The target was a dinitrogenase iron-molybdenum cofactor biosynthesis domain-containing protein from Thermoproteaceae, possibly a single domain of it.

Target sequence: MELKIAVAVDKDGVVFPGHFAHAPVYRIYKYSNGRLELVEERRNPLGDVPDLDHGHHISRLNTDFEGESPETPPAHGLPKYQWLRSRVLPDVSVVIAGGACQTSYRYFTSEGVKLLFTDPVDVETLEAYVTQNREEFEQALRE

The starting design was an 82-residue minibinder: SRRARRRRLRRILRRHGLRFGLELLDEVERSEEEGDDYERDLELDEEYEDDDGNIVYDLVYREKPRTSLFRKATYYRITHPR

This is the structural model for those sequences.
Amino acid sequence: MELKIAVAVDKDGVVFPGHFAHAPVYRIYKYSNGRLELVEERRNPLGDVPDLDHGHHISRLNTDFEGESPETPPAHGLPKYQWLRSRVLPDVSVVIAGGACQTSYRYFTSEGVKLLFTDPVDVETLEAYVTQNREEFEQALRE
Amino acid sequence: SRRARRRRLRRILRRHGLRFGLELLDEVERSEEEGDDYERDLELDEEYEDDDGNIVYDLVYREKPRTSLFRKATYYRITHPR
């Protein structure tokens, strides 16, 4: 089994506990037969903005211009997740994170991306867990 | 608070006659009280009005064996006419 995996992390190298679409950084790994190889880290511009799809209100501003540049993603809804998929995570098969929302989960699943959820552990703990529990990890990927 | 959020969620589920959701919430509370091998939670993720004027409730049910790092999430969407 050979996959490209994005791990959503905060600035301190811990699995991002919130909605994965707003994690500040993604660590990109190549997974091959029980081994993880870190390929790169990708900055996520959505990590710099509030999650308008979570909580009490949609943004009170009726402006939809945030998606006018490659570095200014749409503010909310499905266009935000389409932007994230196409611009930041076009090449991954798996996202590991602390959480999602219904729209992001449905969209990434429709794109063939597996979402796995974990507690907010440091990335070294996650790396060790995956390599030491290969069968459990690969079973979680198939479910 | 977590207790307050659950009371609100239970009221919503009763109001709409959502027996499966009430059963899930009862399972969460039983699991916590008994301390079984699972960590479980049911949350109201979002509540909003769709374009047709219906009230939508997005629920997330989470469960994880205590010894596992990986959590299963099941997403439910309930649409209720105003």

The site on the target included strand residues Ile96, Leu116 and Phe117, helical residues such as Gln102, Tyr105, Leu126, Tyr129 and Phe137, and loops spanning Asp53 to Ile58 and Thr118 to Val121. All structures and effects on binding were computed from a model of the interface, and none was measured. Below, edited positions belong to the binder and their contact partners to the target.

## Design 1

D41F and P65R altered first- and second-strand residues with no steady target contact. Modelled with the target, the variant seemed no different as a binder and was not kept. Neither new side chain found a partner, which probably explained the indifference.

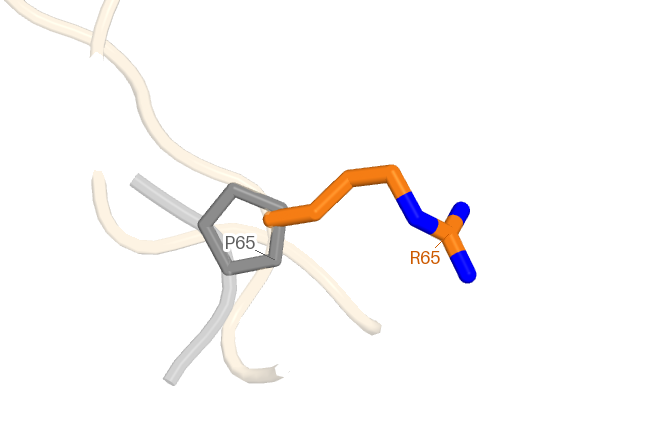
P65R, with no target residue near enough to draw; close-ups show old side chains gray, new ones orange and target residues blue. The close-ups each come from a single predicted structure, whose polar contacts are dashed; a bond that most other predictions lack is treated as absent in the text.

## Design 2

D58Q changed a second-strand residue resting on Gln102. In the binder's loop, T67M replaced a threonine grazing Tyr129, and L69W a leucine against Thr118, Val121, Leu126 and Tyr129. Predicted binding was far lower, and the edits were dropped. No reliable complex emerged; tryptophan may have been too bulky, but no edit was isolated.

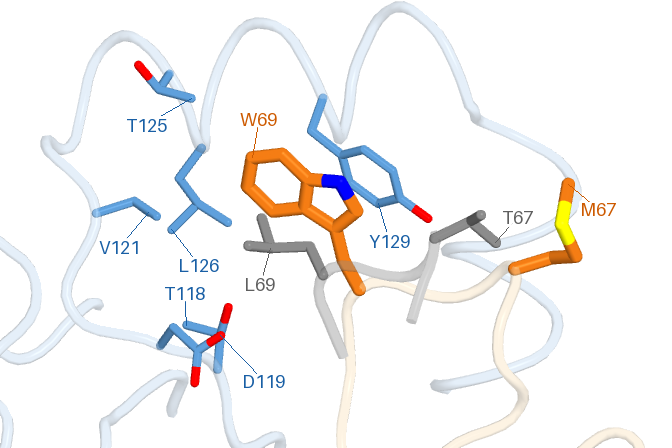
L69W and T67M near Thr118, Val121, Leu126 and Tyr129.

## Design 3

D45L removed a first-strand aspartate hydrogen-bonded to His54, and F70W enlarged a loop residue lying against Leu116, Thr118, Leu126, Tyr129 and Phe137. The predicted result was a large improvement, and both edits were carried forward. Leu45 only brushed the target, whereas Trp70 kept the old contacts and added Ile96, Val130, Glu136 and Ala140. The indole probably filled this largely hydrophobic pocket better, although D45L may have contributed.

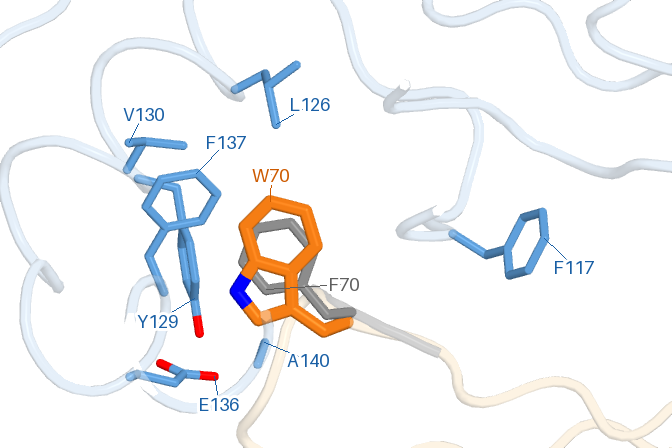
F70W among Leu126, Tyr129, Val130, Phe137 and Ala140.

## Design 4

E46R changed a first-strand residue touching Asp53 and His54. R71W replaced a loop arginine that lay on Phe117 and formed a salt bridge with Asp119. The variant was predicted to bind better and became the best design so far. Trp71 retained the backbone pairing with Phe117, spread over Thr118 and Asp119, and hydrogen-bonded to the latter, while the binder's first strand gained backbone bonds to Gly55. Broader packing, or relief of charge repulsion near Asp53, may have outweighed the lost salt bridge.

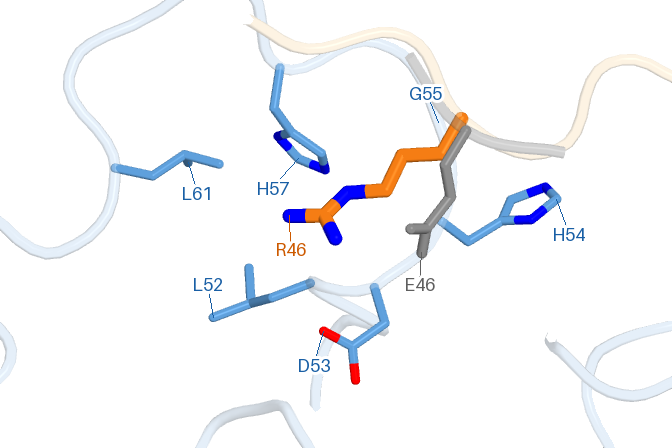
E46R beside Asp53, His54 and Gly55.

## Design 5

L44N altered a first-strand leucine grazing His56, and S68T a loop serine grazing Tyr129 and Glu136. Introduced into the best design so far, the pair severely impaired predicted binding and was discarded. The complex could not be placed reliably, which such marginal contacts did not explain.

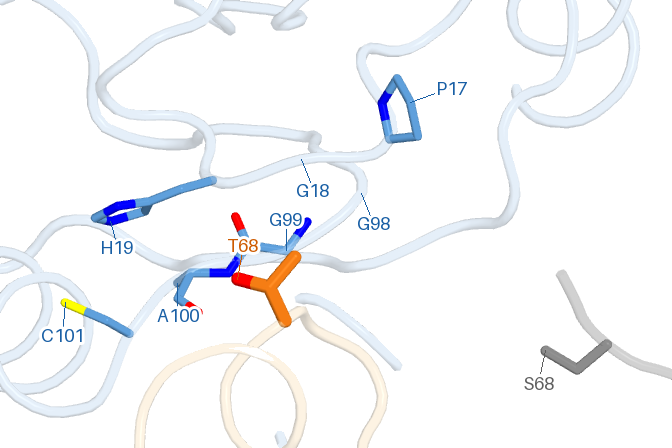
S68T, laid onto the earlier design's pose, near Pro17 to His19 and Gly98 to Cys101.

## Design 6

R30E changed a helical residue without steady contacts, W71R removed the indole from Phe117, Thr118 and Asp119, and K72R altered a third-strand lysine paired with Glu143. Together they greatly worsened predicted binding and were dropped. Arg72 kept its salt bridge and Arg71 regained one with Asp119, but packed only on Phe117. Charge pairing seemed a poor substitute for aromatic surface, though the other edits clouded that inference.

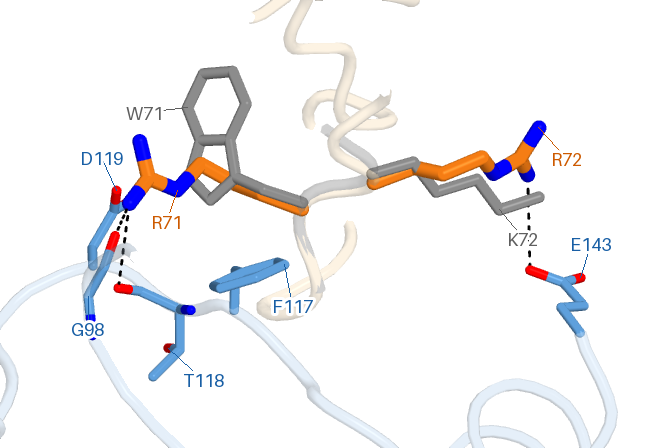
W71R and K72R with Phe117, Asp119 and Glu143.

## Design 7

R8Q changed a first-helix arginine just reaching His56, and Y75I a third-strand tyrosine lying on Ala100, Cys101, Gln102 and Tyr105. The modelled variant appeared a much weaker binder and was set aside. It had no dependable pose, perhaps because branched isoleucine could not replace a flat ring.

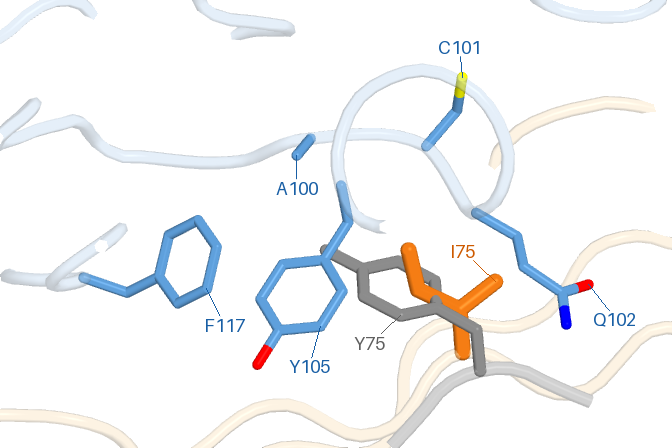
Y75I facing Ala100, Cys101, Gln102 and Tyr105.

## Design 8

W70H shrank the residue filling the hydrophobic pocket, and Y75F removed the hydroxyl from the ring on Ala100 to Gln102 and Tyr105. Computed binding fell sharply, and neither edit was retained. Phe75 kept its partners and added Phe117, while His70 hydrogen-bonded to Tyr129 but packed only on Leu116, Glu136 and Ala140. A small polar ring in a nonpolar pocket was the likelier cause.

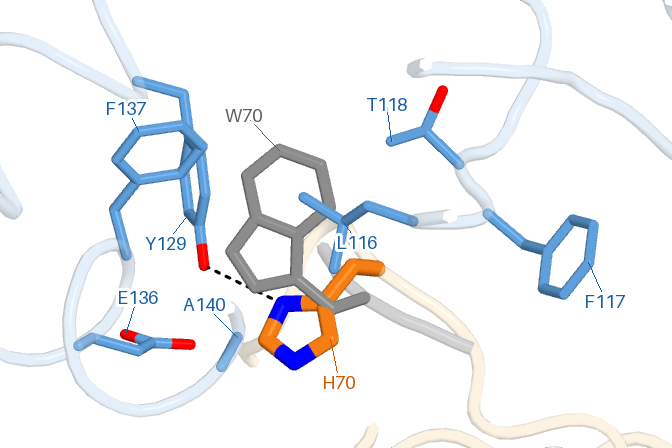
W70H near Leu116, Tyr129, Glu136 and Ala140.

## Design 9

L44A, R46H and E49K changed first-strand residues that respectively grazed His56, lay on Asp53 and His54, and grazed His57 and Ile58. The prediction amounted to a neutral change, so the best design so far stood. Ala44 lost contact, Lys49 brushed Arg60, and His46 kept both partners while bonding to the Asp53 backbone. These positions seemed to tolerate some variation.

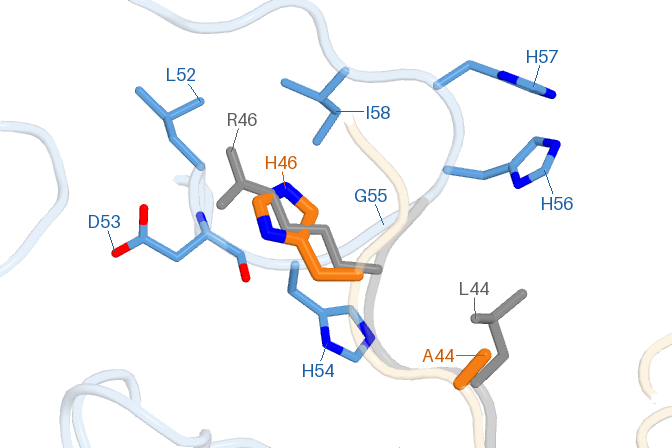
R46H and L44A along Asp53 to Ile58.

## Design 10

W70I replaced the pocket tryptophan, and R77E reversed a third-strand charge at the edge of Gln102. The variant was dropped, being predicted to bind worse. Ile70 reached only Leu116 and Tyr129, while Glu77 packed on Gln102 and formed a salt bridge with Arg106, possibly offsetting part of the lost burial.

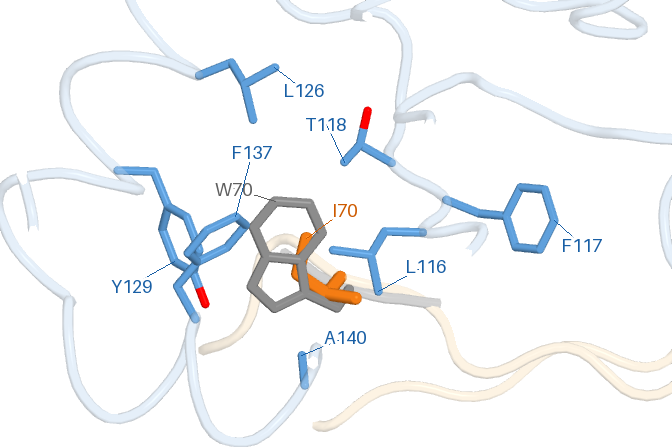
W70I among Leu116, Leu126, Tyr129 and Phe137.

## Design 11

D58E lengthened an aspartate by then lacking steady contact, L69M replaced the leucine on Thr118 and Tyr129, and R77N shortened the arginine grazing Gln102. Placed in the best design so far, they boosted predicted binding and were all kept. Glu58 hydrogen-bonded to the backbone of Gln102, Asn77 also bonded to that residue, and Met69 added a backbone bond to Thr118. Better-matched polar contacts plausibly accounted for the shared gain.

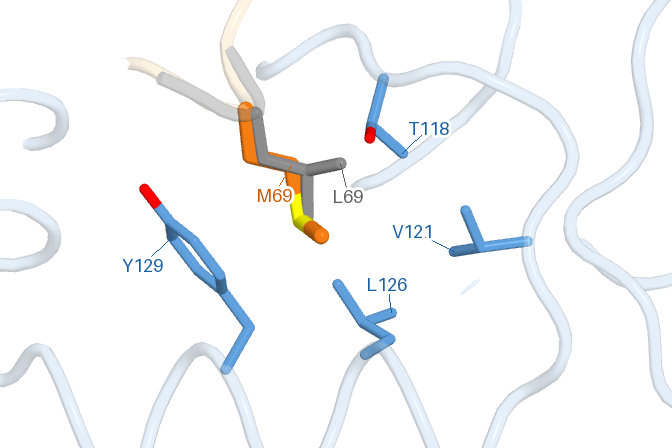
L69M beside Thr118, Val121, Leu126 and Tyr129.

## Design 12

W70F restored the original pocket residue, and N77R replaced the asparagine bonded to Gln102. These reversions markedly worsened predicted binding and were discarded. Arg77 still bonded to Gln102, but Phe70 missed Ile96, Val130, Glu136 and Ala140, again suggesting an underfilled pocket.

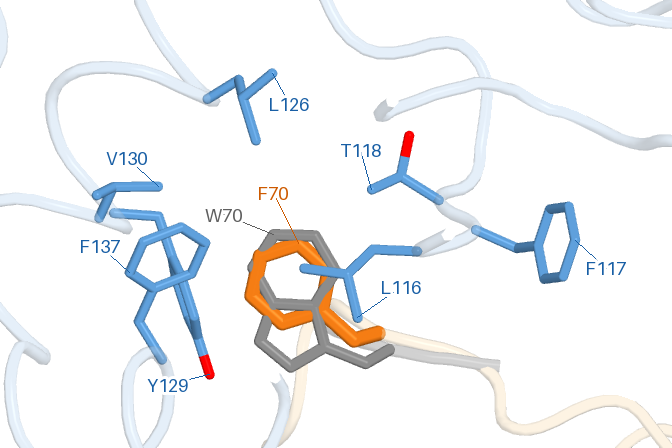
W70F among Leu116, Leu126, Tyr129, Val130 and Phe137.

## Design 13

R8L removed an arginine now hydrogen-bonded to His56. E47L altered a first-strand residue whose backbone paired with Gly55, His57 and Ile58, and Y75I again replaced the ring on Ala100 to Gln102 and Tyr105. In the model this was seemingly a far weaker binder, and it was not kept. Leu8 lost contact, Leu47 lost the Ile58 backbone bond, and Ile75 no longer reached Ala100. Any of these losses could have mattered.

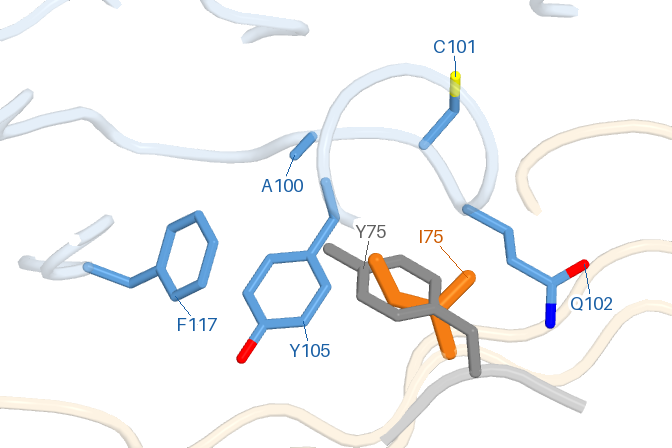
Y75I near Ala100, Cys101, Gln102 and Tyr105.

## Design 14

R46I changed the residue on Asp53, and E47P the neighbor paired with the target's backbone. Expected binding was lower, so both were dropped. Ile46 packed on His54 and Gly55, but Pro47 made no steady contact, and the binder's Leu45 lost its backbone bonds. Proline, lacking an amide hydrogen, probably disrupted the pairing.

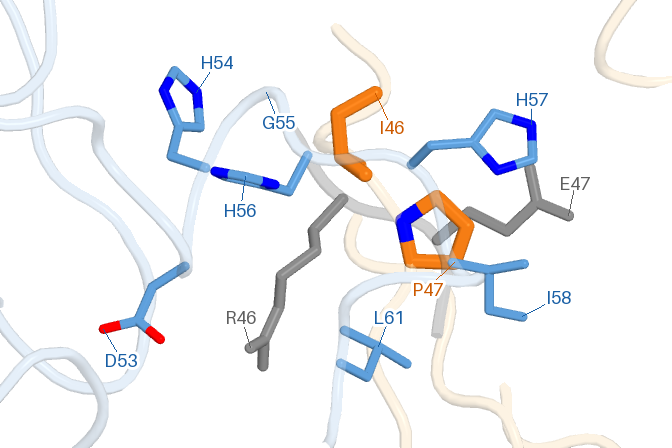
R46I and E47P along Asp53 to Ile58.

## Design 15

Y48F altered a first-strand tyrosine skimming Ile58, and A73N a third-strand alanine on Phe117. The computed effect was neutral, and neither was adopted. Phe48 only brushed His57 and Ile58, and Asn73 still lay on Phe117, so the interface apparently changed little.

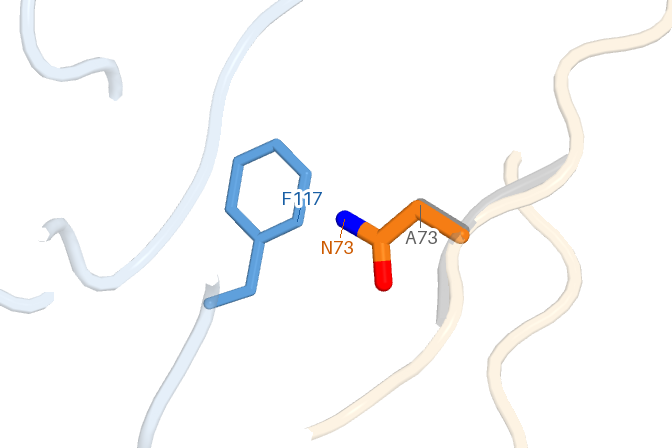
A73N beside Phe117.

## Design 16

L45Y changed a residue backbone-bonded to His54 and Gly55, M69T the methionine on Thr118 and Tyr129, and W71Q the tryptophan across Phe117 to Asp119. The variant was rejected, with far worse predicted binding. No credible pose remained; lost nonpolar surface on both sides of the binder's Trp70 was one possible cause.

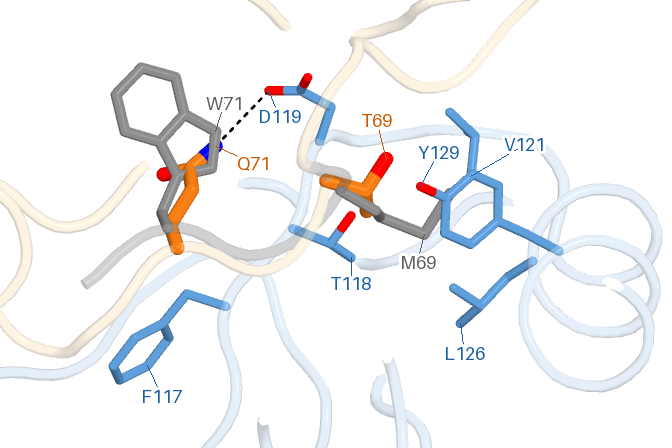
M69T and W71Q near Phe117, Thr118, Asp119 and Tyr129.

## What the predictions favored

Design 11 was the best overall, carrying D45L, E46R, D58E, L69M, F70W, R71W and R77N, and was predicted to bind far better than the start.

Final sequence: SRRARRRRLRRILRRHGLRFGLELLDEVERSEEEGDDYERDLELLREYEDDDGNIVYELVYREKPRTSMWWKATYYNITHPR

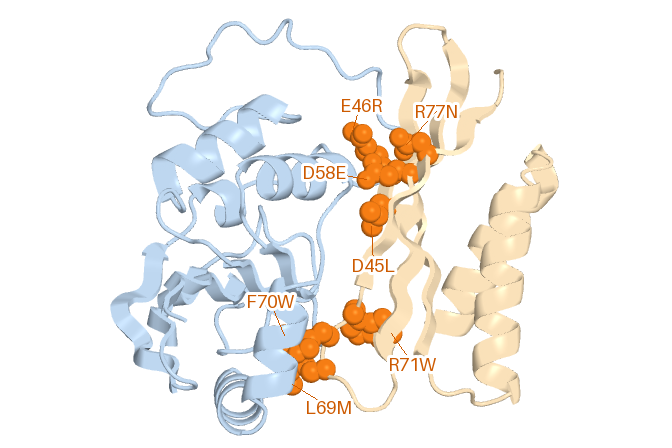
The final complex, with the target pale blue, the binder pale orange and side chains differing from the start as orange spheres.

Because edits always came in groups, each preference remained an inference. The predictions most consistently favored tryptophan at binder position 70, in the pocket lined by the target's Leu116, Leu126, Tyr129 and Phe137. Around it they favored a flexible nonpolar residue at 69, tryptophan at 71 across Phe117 to Asp119, and tyrosine at 75 against Ala100 to Gln102 and Tyr105. Polar side chains at 58 and 77 suited Gln102, while positions 45 to 47 needed a backbone free to pair with the target's histidine-rich loop, with the binder's Arg8 bonding to His56. The changes to avoid were smaller residues at 70, isoleucine at 75, proline at 47, and trading the aromatic packing at 71 for a salt bridge.